Scientist: The target is a tape measure protein from unclassified Caudoviricetes: MKVVKVVINVASTLFDLSDKALEKYSKLSGIPEYYLDARRISRHCPHLVRIVEEMGVEADTEDTALVIEEVKGDRYHILSTKEGVEYVITPEIVENIKWVRAI

The starting nanobody, numbered sequentially, is: QVQLVETGGGLVQPGGSLKLSCAASGSISSILIVGWYRQAPGKQRELVATMLEDGRTFSEDSVKGRFTISRDNAKNTVYLQMNSLKPEDTAVYYCNARFAGRRQQNYWGQGTQVTVSS

Colleague: Every structure and outcome here is predicted, and none is measured.

Scientist: The first design gives the binder tryptophan in place of Phe58 and isoleucine in place of Gln104. Phe58 rests against target Val94 and Glu95, while Gln104 meets target Val10 and hydrogen-bonds to Glu86's backbone. What happens?

Colleague: It ranks far worse than the starting design, our reference, with no reliable pose. Tryptophan may be too bulky, and isoleucine's side chain cannot hydrogen-bond.

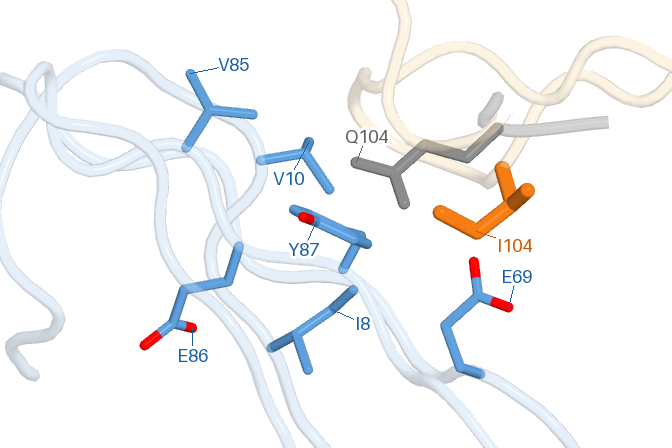
Isoleucine (orange) in place of Gln104 (gray), overlaid near target Val10 and Glu86 (blue). Dashes in these pictures mark polar contacts in a single prediction; the text follows the consensus of the predictions, so the two can differ.

Scientist: What about aspartate in place of Arg56 in CDR2 and arginine in place of Gly101 in CDR3? Arg56 grazes target Leu79 and Ile97, and Gly101 grazes target Val10.

Colleague: Binding is far less likely, by the model, and placement is uncertain. Such faint contacts don't explain the drop.

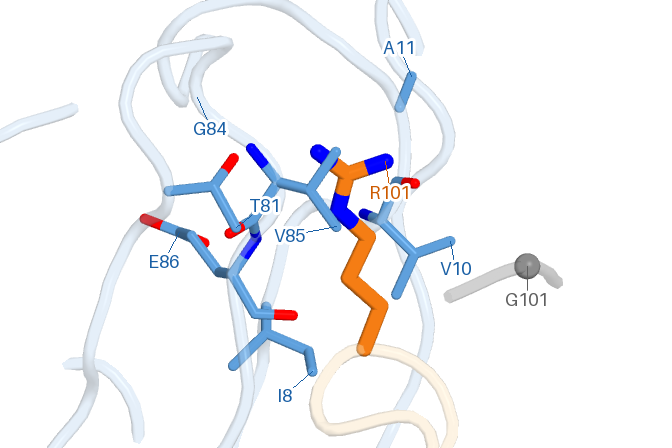
Arginine in place of Gly101, overlaid near target Val10 and Val85.

Scientist: And valine in place of Gly101, with phenylalanine in place of Arg102? Both originals brush target Val10, and the arginine also skims target Ala65, Leu66 and Val67.

Colleague: That ranks far worse, without a convincing pose. Branched valine may restrict a loop shape that glycine permits.

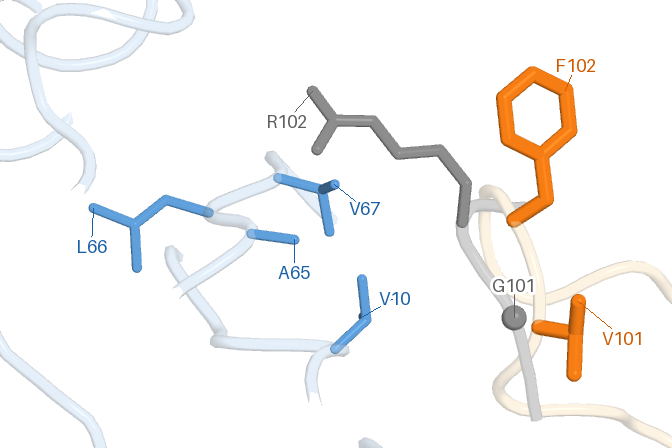
Valine and phenylalanine in place of Gly101 and Arg102, overlaid near target Val10 and Val67.

Scientist: Returning to two lightly touching positions, how do glutamate in place of Arg56 and serine in place of Gly101 fare?

Colleague: The design ranks worse. Neither newcomer keeps a steady target contact, though small serine may disturb the loop less than arginine does.

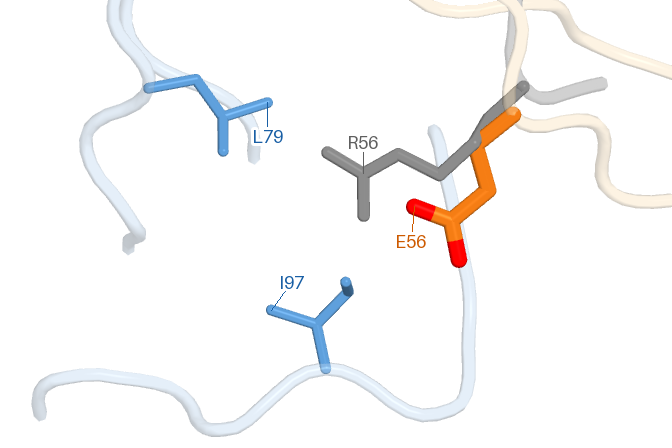
Glutamate in place of Arg56, with target Leu79 and Ile97.

Scientist: Suppose the neighbours beside target Val10 swap: arginine in place of Gly101, glycine in place of Arg102?

Colleague: It ranks far worse and cannot be placed confidently. Composition is unchanged, so where each residue sits probably matters.

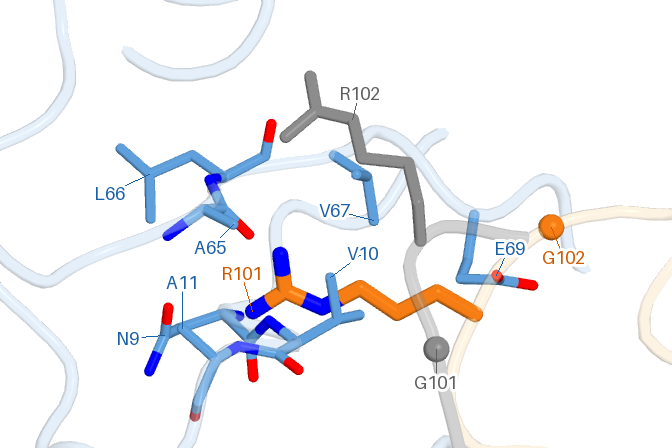
Arginine and glycine in place of Gly101 and Arg102, overlaid near target Val10 and Val67.

Scientist: Next is isoleucine in place of Glu53, which lies against target Thr81 and Tyr87, with glutamate in place of Gln104, the partner of target Glu86's backbone.

Colleague: By the model, this is far less likely to bind. No clear pose emerges. Glutamate lacks glutamine's hydrogen-bond donor and might be repelled by nearby target acids.

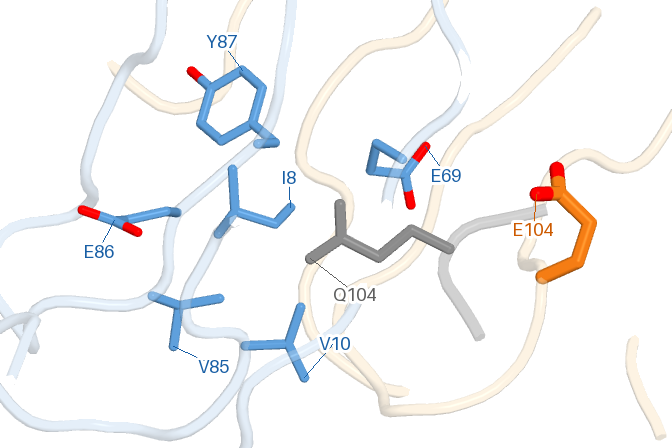
Glutamate in place of Gln104, overlaid near target Glu69 and Glu86.

Scientist: What of aspartate in place of Ile33 and serine in place of Leu52? Ile33, in CDR1, leans on target Tyr87, and Leu52, in CDR2, skims target Leu79, Tyr87 and Val94.

Colleague: The pair ranks far worse, with no dependable placement. Polar side chains plausibly suit this hydrophobic patch poorly.

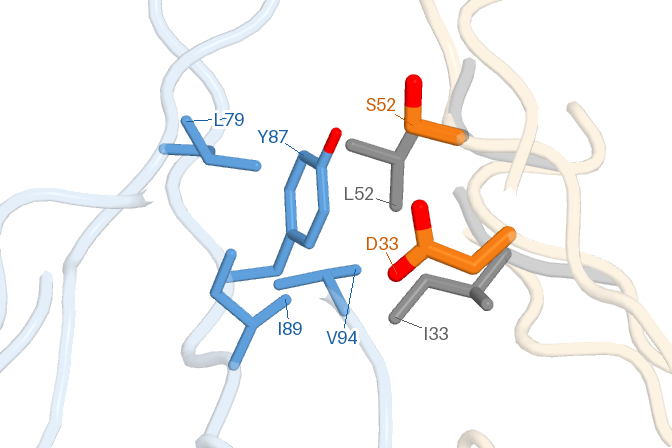
Aspartate and serine in place of Ile33 and Leu52, overlaid near target Tyr87 and Val94.

Scientist: And asparagine in place of Leu52, at that patch, with glutamine in place of Gly101, beside target Val10?

Colleague: It ranks far worse, leaving the pose unresolved. Either lost hydrophobic cover or lost loop freedom could be responsible.

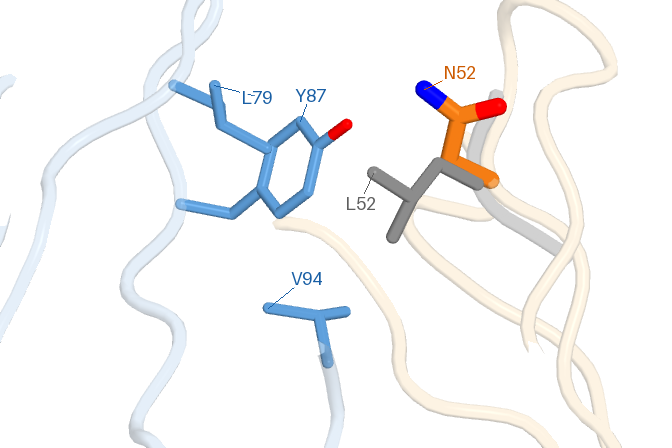
Asparagine in place of Leu52, overlaid near target Leu79, Tyr87 and Val94.

Scientist: How about tyrosine in place of Ile33, against target Tyr87, and serine in place of Ala100, which grazes target Val85?

Colleague: This ranks better and becomes the reference. Tyr33 spans target Tyr87, Ile89 and Ile93, while Ser100 still just grazes Val85. Elsewhere, binder Tyr37 gains a hydrogen bond to target Glu92's backbone, binder Glu53 gains one to Tyr87, and binder Leu47 meets target Val94. Binder Phe58 loses target Glu95, and binder Arg98 loses its bond to target Val88's backbone. The ring's broader coverage probably helps, though neither substitution is tested alone.

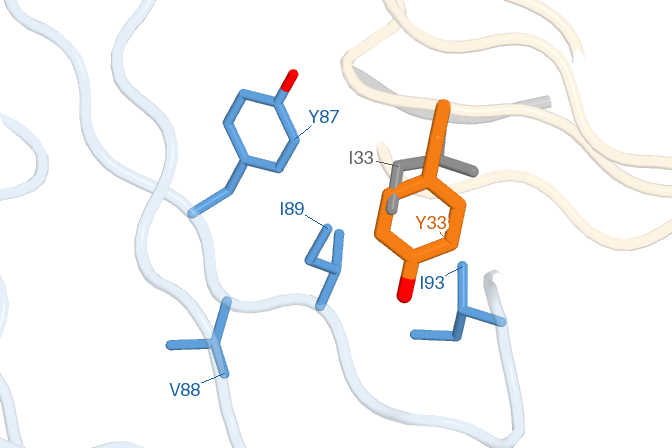
Tyrosine in place of Ile33, with target Tyr87, Ile89 and Ile93.

Scientist: From there, what about alanine in place of Phe58, against target Val94, and alanine in place of Gly101, near target Val10?

Colleague: The model finds binding far less likely and offers no firm pose. A methyl group probably cannot replace the ring's packing.

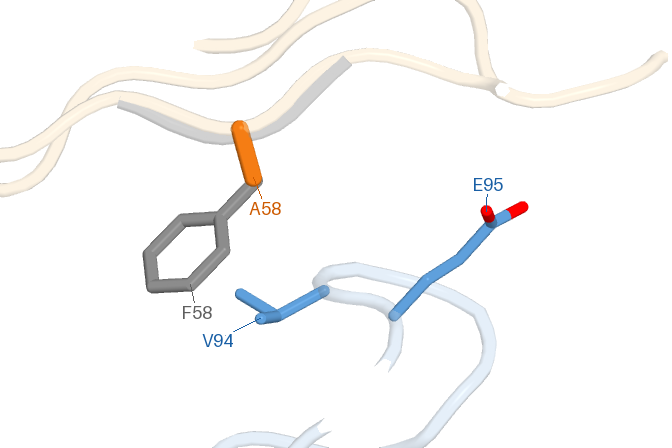
Alanine in place of Phe58, overlaid near target Val94 and Glu95.

Scientist: And isoleucine in place of Ser59, which brushes target Glu95, with glutamate in place of Arg102, which brushes target Val10 and Val67?

Colleague: This is more likely to bind, by the model, so both join the reference. Ile59 has no steady target contact, Glu102 keeps the same light touches, and binder Leu47 loses target Val94. The contacts don't explain the gain.

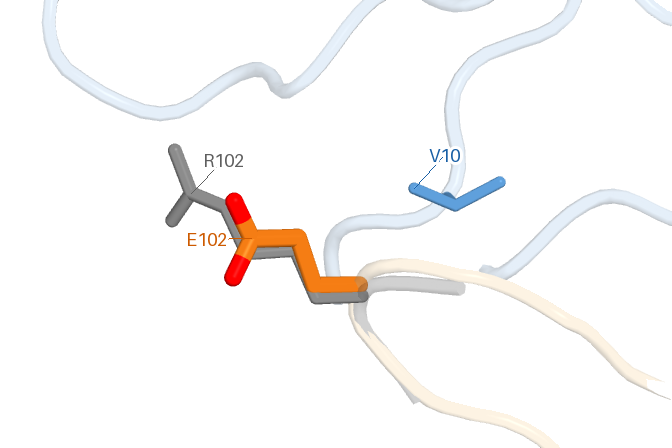
Glutamate in place of Arg102, with target Val10.

Scientist: Consider tyrosine in place of Glu53 and asparagine in place of Phe58. Glu53 contacts target Thr81 and hydrogen-bonds to target Tyr87, while Phe58 covers target Val94.

Colleague: That ranks far worse, with no trustworthy pose. It may sacrifice both a fitted hydrogen bond and hydrophobic packing.

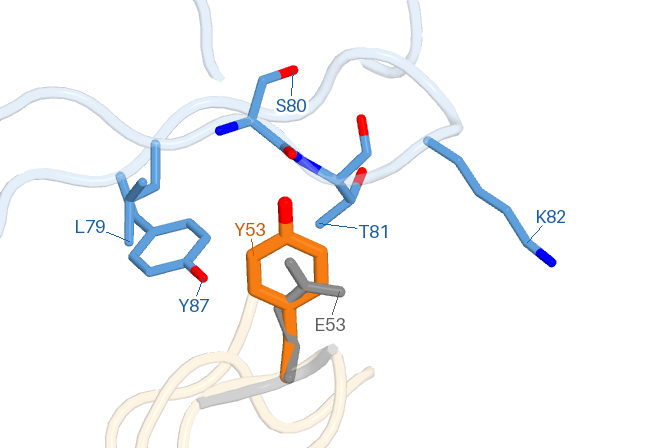
Tyrosine in place of Glu53, overlaid near target Thr81 and Tyr87.

Scientist: What about proline in place of Tyr33 and glutamate in place of Leu52? The tyrosine covers target Tyr87, Ile89 and Ile93, and the leucine skims that patch.

Colleague: Binding becomes far less likely, by the model, and placement is unclear. Proline removes the aromatic ring and may distort CDR1, while glutamate may bury a charge.

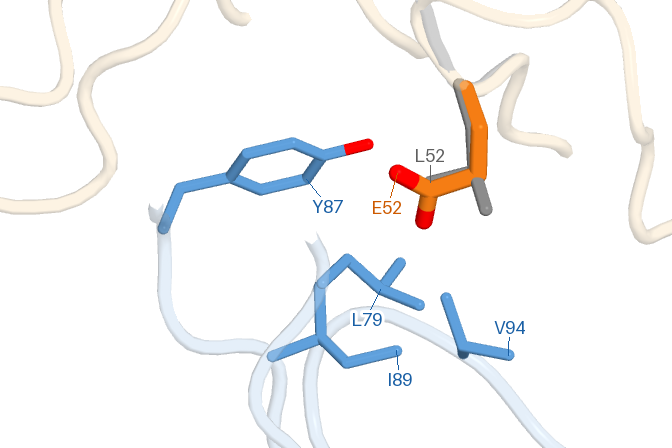
Glutamate in place of Leu52, overlaid near target Leu79, Tyr87 and Ile89.

Scientist: Next come methionine in place of Glu102, which grazes target Val10 and Val67, and leucine in place of Gln104, which meets Val10 and bonds to target Glu86's backbone.

Colleague: The design ranks worse. Both newcomers settle against target Val67, and Leu104 also meets target Glu69. This packing apparently fails to compensate for glutamine's lost contacts.

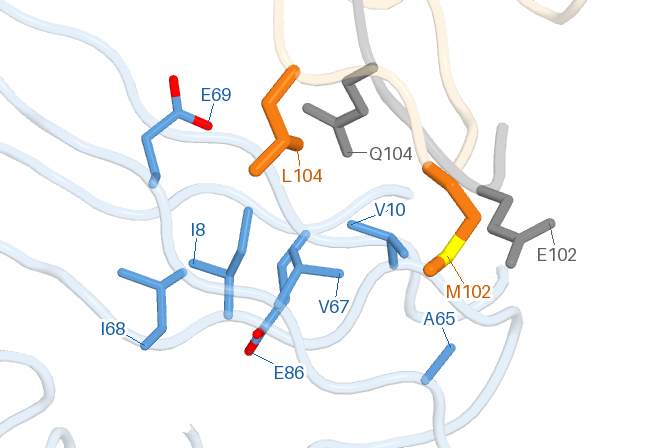
Methionine and leucine in place of Glu102 and Gln104, with target Val67 and Glu69.

Scientist: And tryptophan in place of Gly101 with tyrosine in place of Glu102, where both originals lightly touch target Val10?

Colleague: It ranks far worse and lacks a reliable pose. Two large rings may crowd the loop.

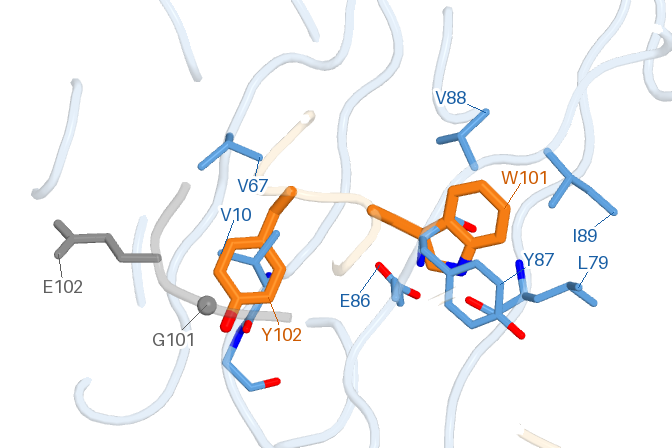
Tryptophan and tyrosine in place of Gly101 and Glu102, overlaid near target Val10 and Tyr87.

Scientist: How about valine in place of Phe58, on target Val94, and asparagine in place of Gln104, bonded to target Glu86?

Colleague: By the model, it is far less likely to bind, with no settled placement. Both shorter side chains may fail to reach their partners.

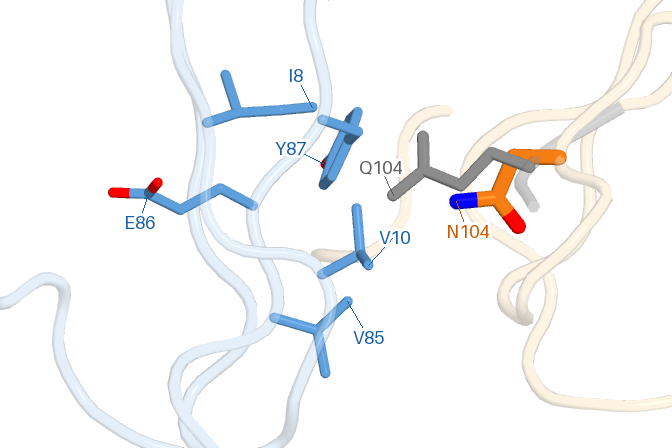
Asparagine in place of Gln104, overlaid near target Val10 and Glu86.

Scientist: What of leucine in place of both Glu102, which skims target Val67, and Gln104, which contacts target Val10 and Glu86?

Colleague: This ranks far worse, and its pose is uncertain. Only position 102 separates it from the methionine design, suggesting that flexible methionine fits there more easily.

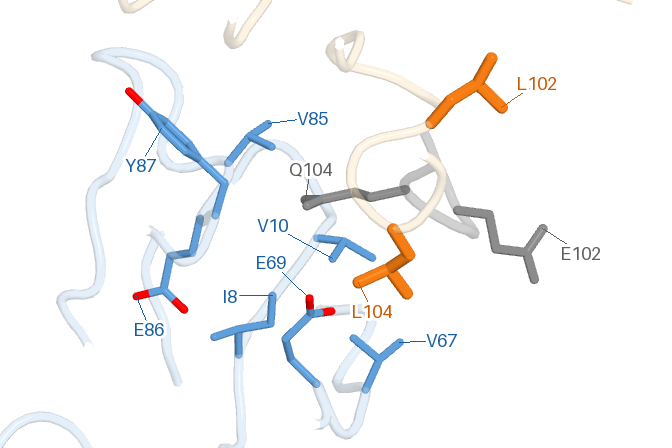
Leucine in place of Glu102 and Gln104, overlaid near target Val67 and Glu86.

Scientist: And leucine in place of Thr50 with threonine in place of Phe58? Both originals press against target Val94, and Thr50 hydrogen-bonds to target Ile93's backbone.

Colleague: The pair ranks far worse, without a confident placement. Losing the hydroxyl, the ring or both probably loosens CDR2's hold on this target loop.

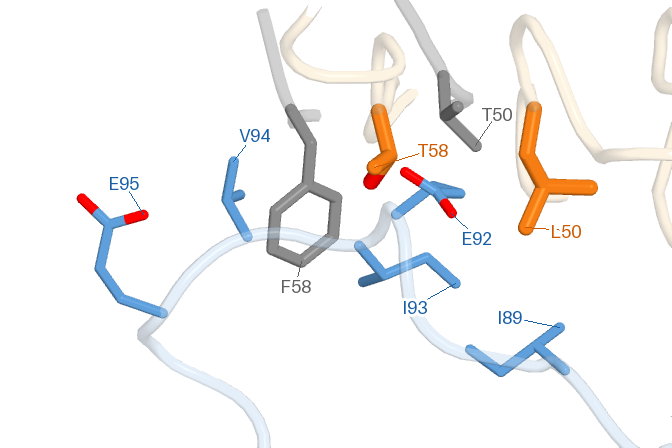
Leucine and threonine in place of Thr50 and Phe58, with target Ile93 and Val94.

Scientist: What about aspartate in place of Leu32, against target Tyr87, and threonine in place of Gly101, beside target Val10?

Colleague: The model rates it far less likely to bind and finds no clear pose. Charge against the aromatic ring may be costly, as may a stiffer CDR3.

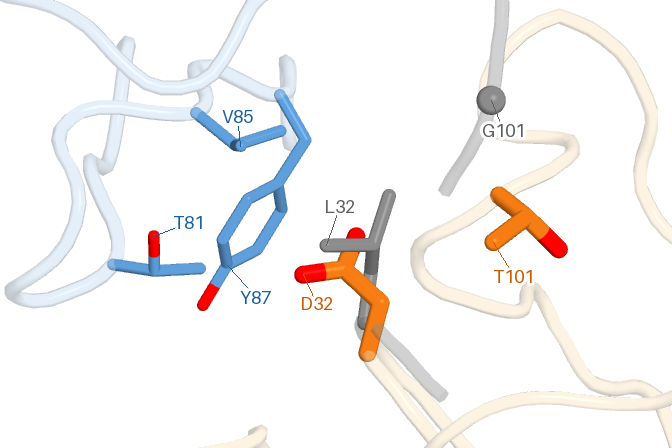
Aspartate and threonine in place of Leu32 and Gly101, overlaid near target Val85 and Tyr87.

Scientist: Which design is best overall?

Colleague: The one with tyrosine in place of Ile33, isoleucine in place of Ser59, serine in place of Ala100 and glutamate in place of Arg102. It ranks far better than the start, with a moderately confident predicted interface: QVQLVETGGGLVQPGGSLKLSCAASGSISSILYVGWYRQAPGKQRELVATMLEDGRTFIEDSVKGRFTISRDNAKNTVYLQMNSLKPEDTAVYYCNARFSGERQQNYWGQGTQVTVSS

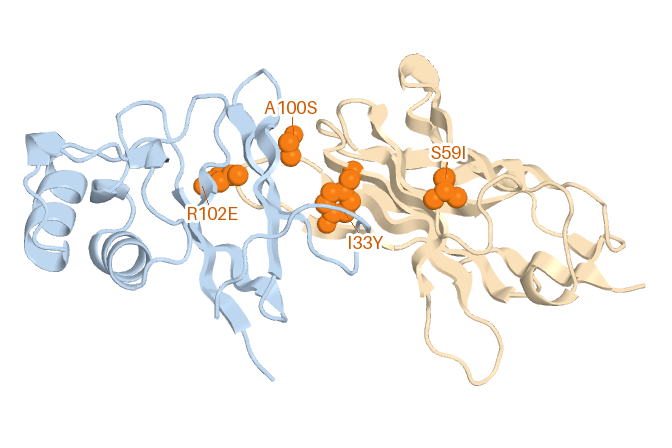
The final complex, with the target pale blue, the binder pale orange and the substituted side chains as orange spheres.

Scientist: What does this target want from a binder?

Colleague: The predictions favor covering target Tyr87, Ile89, Ile93 and Val94 with rings at binder positions 33 and 58 and leucines at 32 and 52. They also favor hydrogen bonds from binder Tyr37, Thr50 and Gln104 to the target's backbone, and between binder Glu53 and target Tyr87. Binder Arg98 forms a salt bridge with target Glu69 in the final model.

Keep the binder's Gly101, since every design replacing it ranks worse. Avoid charged or small polar residues on the hydrophobic patch, and bulky hydrophobic ones at binder positions 102 and 104. Because the substitutions come in pairs, each single-position preference remains an inference.